The target was a phage tail protein from a Bacteroidales bacterium.

Target sequence: MDGTRVFQYQLTIKYGTKLIKGLKTTGLKIKPNYEEILLKEQEGDPEEELIDYDTEMSIAGDTWERAASEAATHEDFETLREAASSGVSVAFVYGRMSSGEKIVSGNAKLQDWSEDAGSEKKAGSWSGSMKAVKGTVVFGTYSG

Starting nanobody, numbered sequentially along the chain: EVQLVESGGGLVQAGGSLRLSCVASGIKVEDYMLAWYRQPPGNERDWVATILEDILIYADSVKGRFTVSRDNAKNTLYLQMNSLEPEDTATYYCWDVINRIWGQGTLVTVSS

In silico complex, binder last:
């Protein structure tokens, strides 16, 4: 097989220790940051050195309330809304939980929170961005 | 107040094994996201492994040689280190990823 499309339902994000009720989509953006350096005389362009990464996860979903039985395993969107206004960082794990897969983990701050109340024919929705705290991000291999 | 106390460090010969312990208070290890880091002499701390519930994540440099586990009754996180090499010499730290709290560390020295 020349590659496999990874569907949204195959990716898991843990917000702190919990899943997110009503989560529909996730995205991961990793932007390496480079600085030009003059290591030595050479025949062409100067080399660049990797300095760090900007890591950001987009999340979006519907305004479902969690069931009482889900309190230990799921956060609801109202908790995320409060977190987005507080500036407090939260631990996260993101990736496909399958042996050999790469998993991103660290601490992030939830920002850029947006809600749409919906209508009679459309459920309410929310979205936000989890911007990772630099120095906390690790890229590891799942060994479950 | 969350506290993490590492122990089990010591001198071991290359090829040997060692088990580190991290006793937690103020949290339950089964409910938290915890990690092991290490700081080789004269270097920055390097990530070793993370555990959250059944999710185990390892750095490539230790994968297959190191294993993280817990004993919930003793509220203790373990790092089993096998096939040790001199490059594994470091102070090993337990890290509470959620509260962002370090333990005091335990020194591991691997001799040739």
């Amino acid at each position: 097989m020349d590659g496999t499309r990874v569907f949204q339902y195959q990716l898991t994000i843990k917000y702190g220790t919990k899943l997110i009720k009503g989560l529909k989509t996730t995205g991961l953006k990793i932007k390496p940051n480079y600085e030009e350096i003059l290591l030595k005389e050479q025949e062409g362009d100067p080399e660049e050195e990797l300095i760090d990464y900007d890591t950001e996860m987009s999340i979006a979903g519907d305004t479902w309330e969690r069931a009482a039985s889900e309190a230990a395993t799921h956060e609801d969107f109202e908790t995320l809304r409060e977190a987005a206004s507080s500036g407090v960082s939260v631990a996260f794990v993101y990736g496909r939980m399958s042996s050999g897969e790469k998993i991103v983990s660290g601490n992030a701050k939830l920002q850029d929170w947006s809600e749409d109340a919906g209508s009679e024919k459309k459920a309410g929705s929310w979205s936000g961005s989890m911007k990772a705290v630099k120095g906390t991000v690790v890229f590891g291999t799942y060994s479950g | 107040e969350v506290q993490l106390v590492e122990s089990g460090g010591g001198l071991v010969q290359a090829g040997g094994s060692l088990r580190l312990s991290c006793v937690a208070s103020g949290i339950k290890v089964e409910d938290y996201m915890l990690a092991w880091y290490r700081q080789p002499p004269g270097n920055e701390r390097d990530w070793v492994a993370t555990i959250l519930e059944d999710i185990l994540i390892y750095a490539d440099s230790v994968k297959g040689r190191f294993t993280v586990s817990r004993d919930n009754a003793k509220n203790t996180l373990y790092l089993q280190m096998n096939s040790l090499e001199p490059e594994d010499t470091a102070t090993y730290y337990c890290w509470d990823v959620i509260n962002r709290i370090w333990g005091q560390g335990t020194l591991v020295t691997v001799s040739s």

Structures and binding effects alike were model predictions, and none was tested experimentally.

## Step 1: L52I and Y58L

The substitutions L52I and Y58L, both in CDR2, gave a poorer predicted binder. Originally, L52 lay against target K14 and T17, while Y58 touched target S143 and shared a backbone hydrogen bond with T141. The variant could not be placed reliably, leaving the cause unresolved.

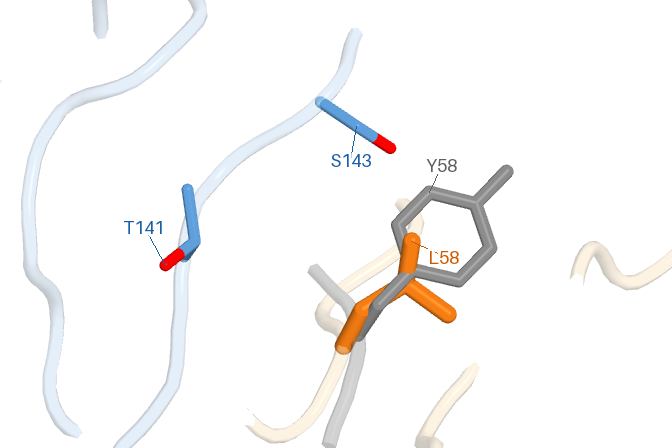
Y58L beside target T141 and S143, with the old side chain gray, the new one orange and target residues blue. Throughout, dashed lines are the polar contacts of just the one model drawn; the text goes by what most predictions agree on, which may be fewer bonds.

## Step 2: Y32D and I98V

Predicted affinity rose with Y32D in CDR1 and I98V in CDR3. Y32 had only grazed target T17, and D32 made no stable contact. Whereas I98 had brushed target T17 and A91, V98 settled against A91 and N107. The shorter side chain may have fitted these strands better, although neither substitution was tried alone. This variant became the parent sequence.

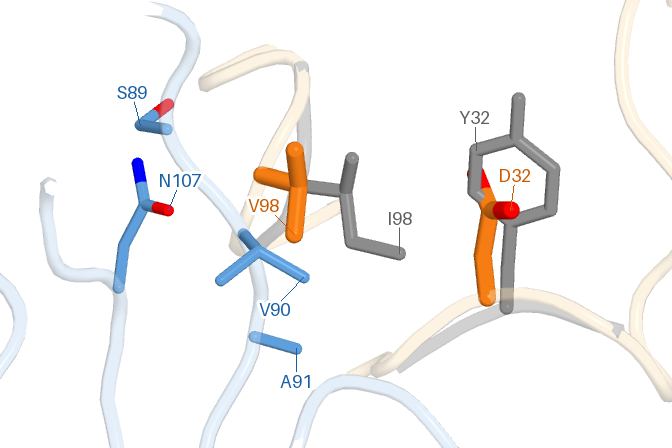
I98V and Y32D with target A91 and N107, the old binder superposed on the new pose.

## Step 3: E53H and L56G

Combining E53H and L56G in CDR2 lowered predicted affinity sharply. E53 had hydrogen-bonded to target T17, and L56 had both touched target S143 and paired with its backbone. No dependable pose emerged. Glycine can still form backbone bonds, but its flexibility may have loosened the pairing.

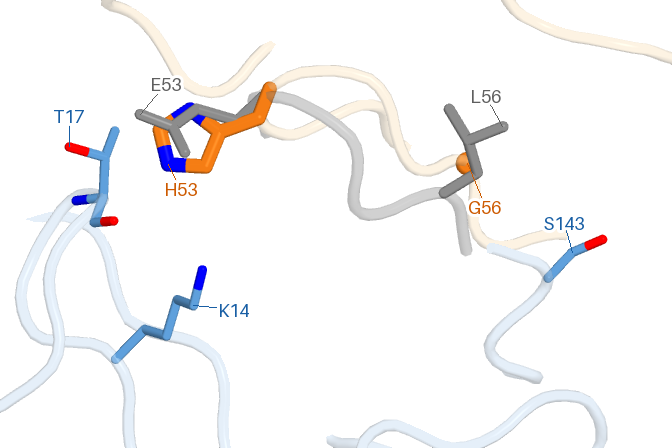
L56G and E53H near target K14, T17 and S143, superposed on the earlier pose.

## Step 4: M33Y and D54L

A much poorer predicted binder resulted from M33Y in CDR1 and D54L in CDR2. M33 had rested on target A91, S105 and G106, whereas D54 scarcely reached target Y142 and G144. The variant's placement was uncertain, but a rigid ring may have suited those small residues less than flexible methionine.

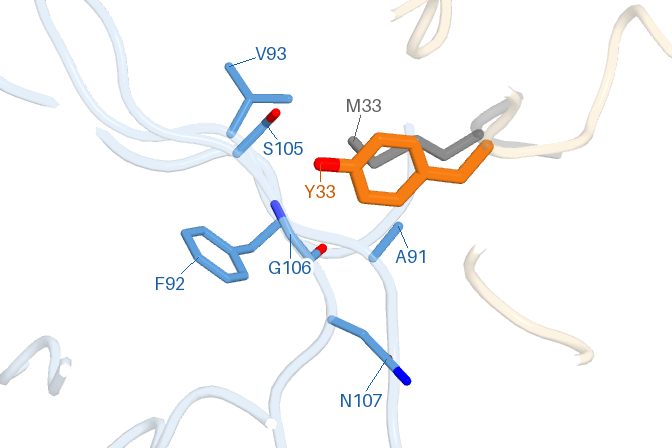
M33Y near target A91, S105 and G106, superposed on the earlier pose.

## Step 5: W95Y and R100T

With W95Y and R100T in CDR3, predicted affinity fell steeply. The old contacts were marginal, W95 with target G135 and R100 with target V133 and K134. They did not explain the loss, and the variant had no reliable pose.

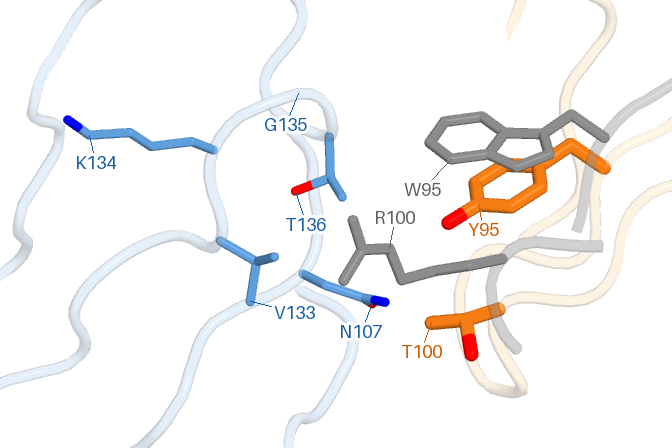
R100T and W95Y near target V133, K134 and G135.

## Step 6: E53Q and I57M

The CDR2 pair E53Q and I57M produced a better predicted binder. Q53 stayed against target T17 without the former hydrogen bond. M57 kept isoleucine's contacts with target I103 and G140 and added S105, suggesting that an unbranched side chain reached farther across the strands. Both substitutions entered the parent sequence, their separate contributions unknown.

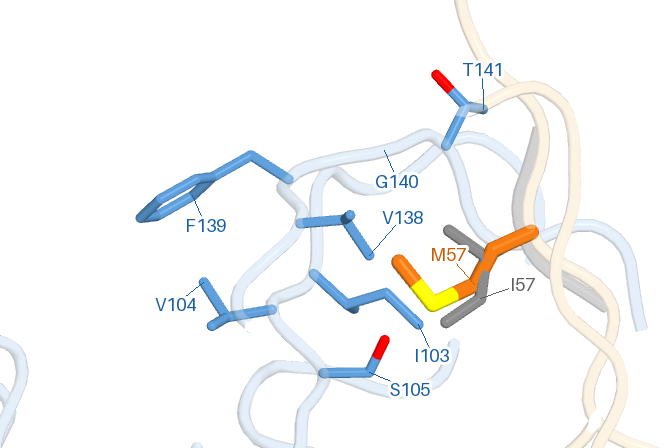
I57M among target I103, S105 and G140.

## Step 7: V97L and R100I

Predicted affinity dropped heavily after V97L and R100I in CDR3. In the parent sequence, V97 sat on target G106 and R100 on target V133. The variant lacked a credible pose. Packing against glycine brings a side chain close to the backbone, possibly leaving too little room for leucine.

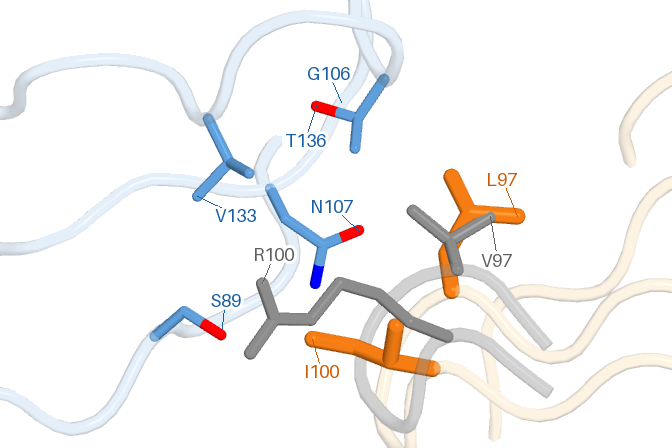
V97L and R100I near target G106 and V133.

## Step 8: T50L and L56D

Introducing T50L and L56D into CDR2 made a far poorer predicted binder, with no well-defined pose. T50 had lightly touched target S105 and V138, and L56 had paired with target S143. Either added bulk at 50 or a charge beside the paired backbones could have been responsible.

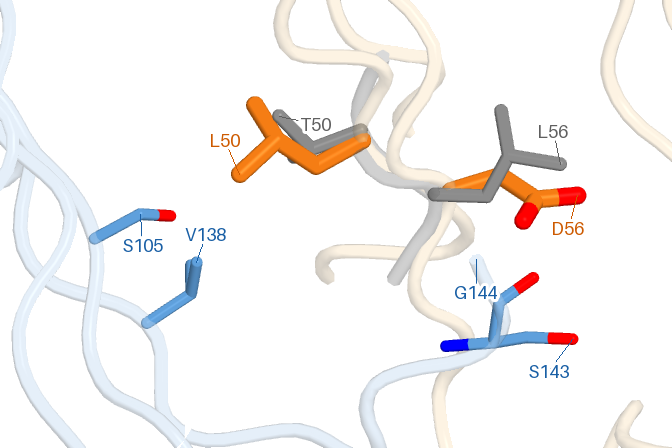
L56D and T50L near target S105, V138 and S143, superposed on the earlier pose.

## Step 9: V98L and R100S

V98L together with R100S reduced predicted affinity. L98 retained target A91 but lost N107, and S100 gave up arginine's contact with target V133. Binder W95 gained target T136, while V97 left target G106, suggesting that CDR3 had shifted.

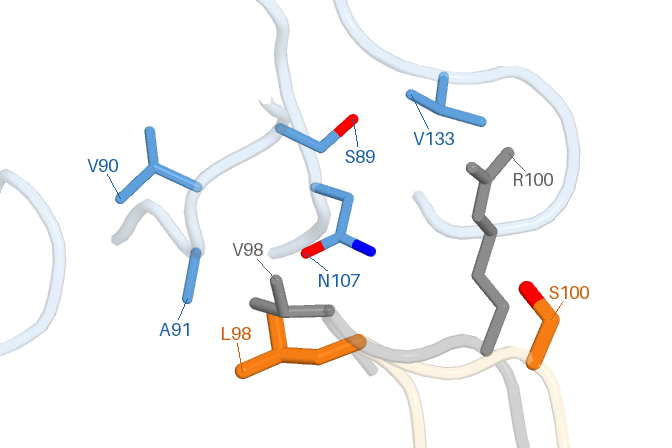
V98L and R100S with target A91, N107 and V133.

## Step 10: V98L

Alone, V98L gave a much poorer predicted binder. Valine's packing against target A91 and N107 gave way to glancing contacts with V90, A91 and N107, as though leucine were too long to seat there. The milder loss in step 9 implied that R100S had partly compensated.

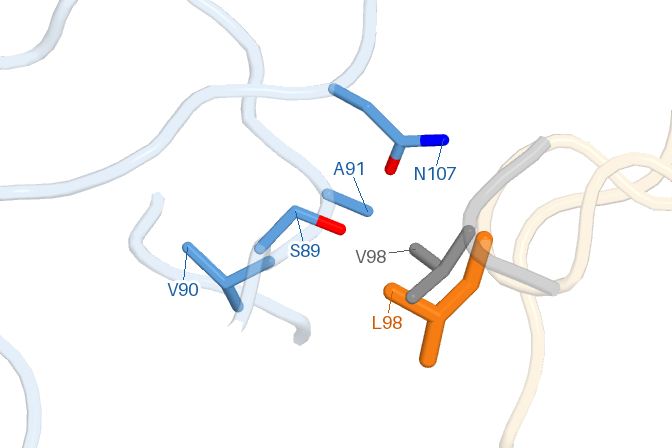
V98L beside target V90, A91 and N107.

## Step 11: Q53D and M57I

Predicted affinity was essentially unchanged by Q53D and M57I. D53 still touched target T17, and I57 kept target I103 and G140 but lost S105. A new contact between binder L52 and target A91 may have offset that loss. The parent sequence was retained.

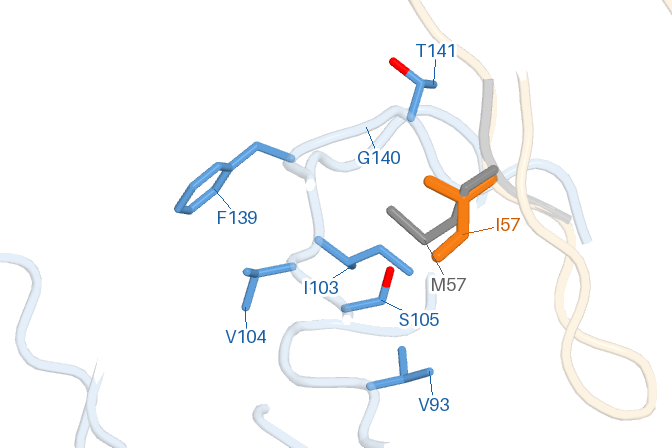
M57I among target I103, S105 and G140.

## Step 12: M57I and V97T

Pairing M57I with V97T caused a large fall in predicted affinity. I57 exchanged target S105 for T141. T97 formed a backbone hydrogen bond to target N107 in place of valine's packing on G106, and binder V98 lost target A91. Because M57I had been tolerated alongside Q53D, the polar threonine was the likelier cause.

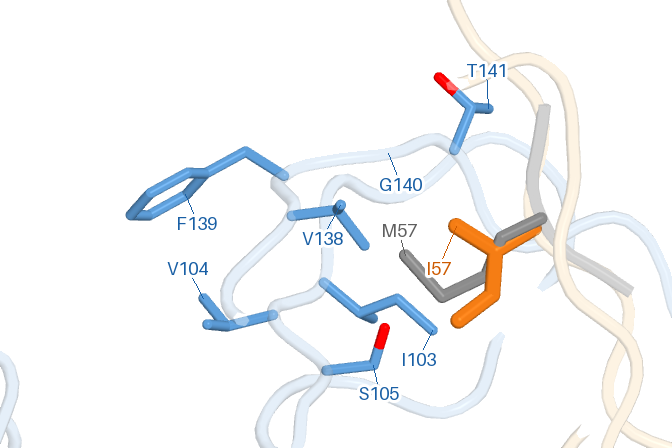
M57I with target I103, S105, G140 and T141.

## Step 13: D54E and Y58D

The variant carrying D54E and Y58D was a far poorer predicted binder and could not be positioned with confidence. D54 had only skimmed target G144, whereas Y58 paired with target T141 and lay against S143. As in step 1, losing the aromatic ring may have weakened the packing that supported this backbone bond.

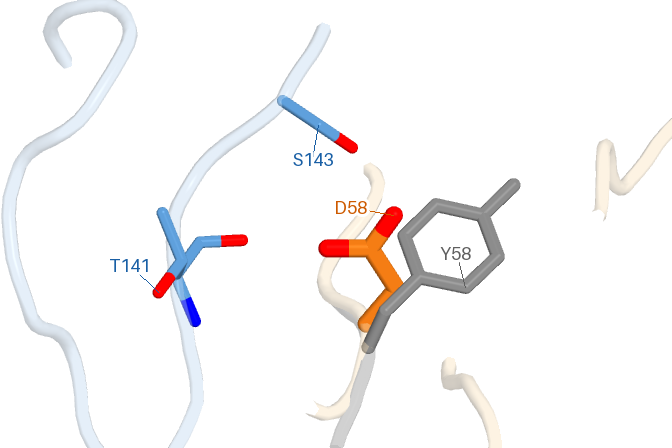
Y58D beside target T141 and S143.

## Step 14: M33S and D54Y

M33S and D54Y also lowered predicted affinity greatly, leaving no trustworthy pose. Serine was probably too short to replace methionine across target A91, S105 and G106. However, both substitutions of M33 had come with a replacement of D54, so the aspartate might have mattered despite its faint contact with target G144.

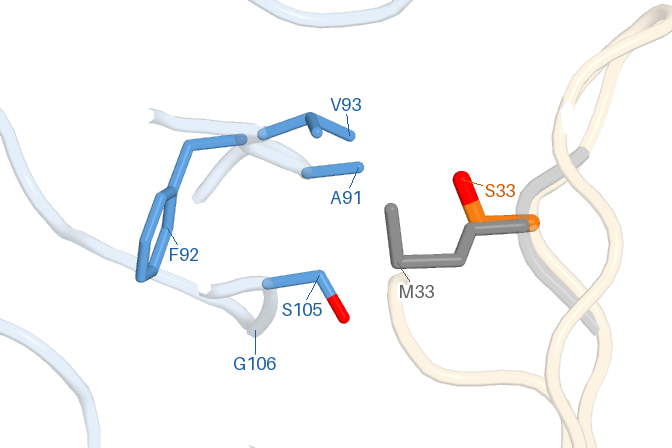
M33S near target A91, S105 and G106, superposed on the earlier pose.

## Step 15: V98S and R100I

V98S with R100I made a comparable predicted binder, and neither was carried forward. S98 traded valine's packing for a backbone hydrogen bond to target N107, while I100 touched target N107 as well as V133. Binder W95 gained target T136, but W47 lost target F139, L52 lost T17, and Y58 lost its bond to T141. These changes apparently balanced, and the tolerance of I100 pointed toward V97L as the problem in step 7.

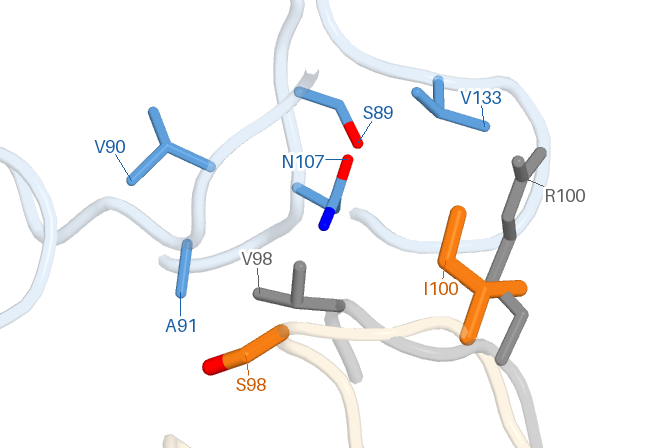
V98S and R100I with target A91, N107 and V133.

## Step 16: R100G

Predicted affinity rose with R100G alone, which joined the parent sequence. Arginine's contact with target V133 disappeared and glycine made no lasting replacement, but binder W95 now rested on target T136. Removing the long, charged side chain may have let CDR3 settle more closely. The W95 contact was no guarantee of improvement, having also appeared in steps 9 and 15.

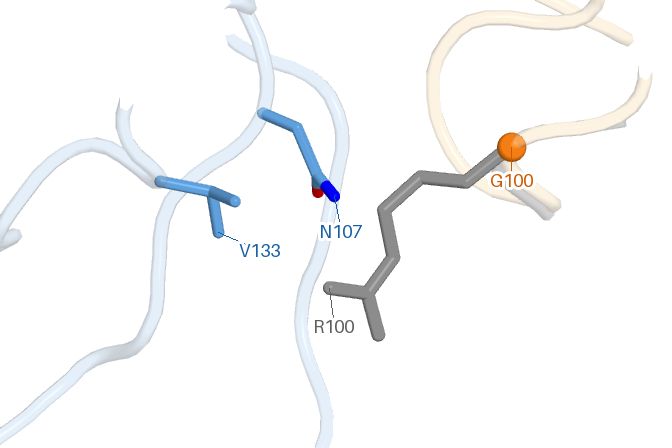
R100G near target N107 and V133.

## Step 17: D31N

D31N in CDR1 left predicted affinity about level and was not kept. Both side chains only brushed target T17, so charge seemed to matter little at this peripheral position.

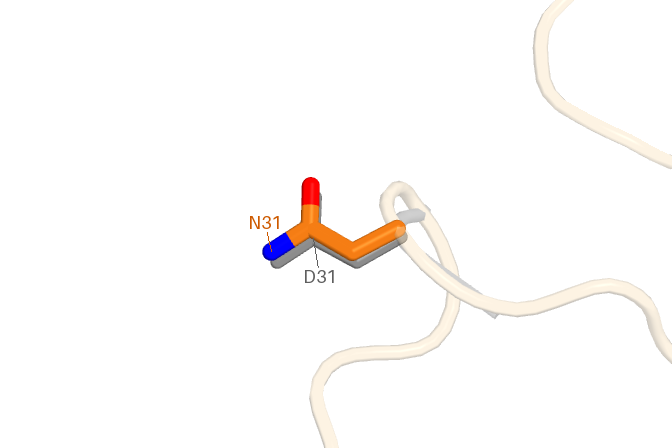
D31N, with no target residue close enough to be drawn.

## Step 18: M57T and Y58T

A much poorer predicted binder followed from M57T and Y58T. M57 had spanned target I103, V104, S105 and G140, next to the pairing of Y58 with target T141. The variant's pose was unresolved, but two short, polar side chains probably could not cover the same surface.

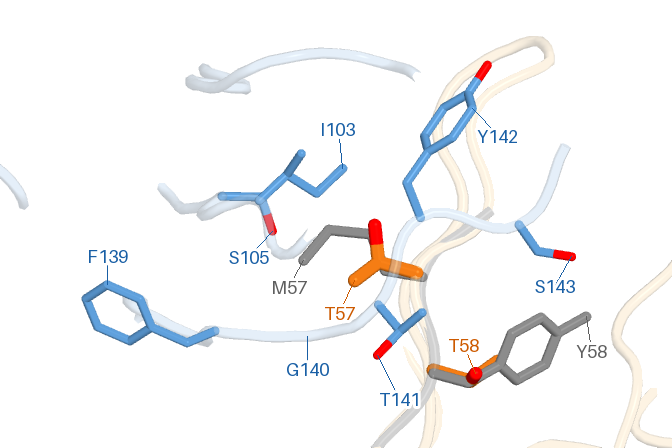
M57T and Y58T near target I103, S105, G140 and T141, superposed on the earlier pose.

## What the predictions favored

The best design, from step 16, carried Y32D, E53Q, I57M, I98V and R100G. It was a far better predicted binder than the starting nanobody, with moderate confidence in its modelled interface.

Final sequence: EVQLVESGGGLVQAGGSLRLSCVASGIKVEDDMLAWYRQPPGNERDWVATILQDILMYADSVKGRFTVSRDNAKNTLYLQMNSLEPEDTATYYCWDVVNGIWGQGTLVTVSS

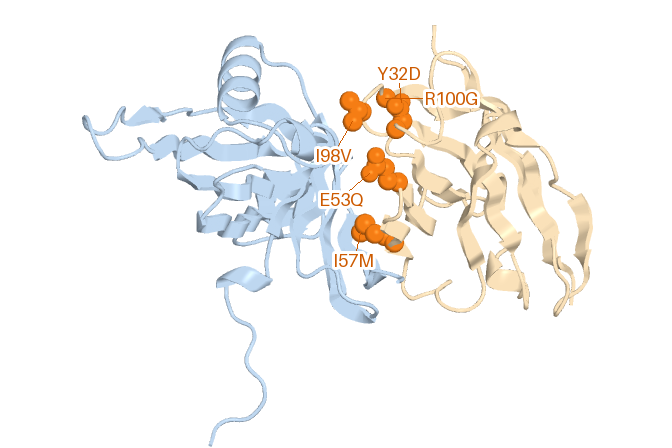
The final complex, with the target pale blue, the binder pale orange and side chains that differ from the start as orange spheres.

The predictions favored backbone pairing of binder L56 and Y58 with target S143 and T141, with leucine and tyrosine retained. Nonpolar side chains covered the neighboring strands: M33 on target A91, S105 and G106, and methionine, or possibly isoleucine, at 57 on target I103 and G140. Binder W47 on target V138 to G140, I55 on K14, V93 and Y142, and the salt bridge from D60 to target K102 completed this surface, although none was varied.

In CDR3, the predictions favored compact valines at 97 and 98 against target G106, A91 and N107, and glycine at 100, with W95 on target T136. Positions 31 and 53 accepted either an acid or an amide. The clearest substitution to avoid was leucine at 98. Leucine or threonine at 97, short polar residues at 57, and replacements of M33, D54, L56 or Y58 were also disfavored, though only on the evidence of paired substitutions.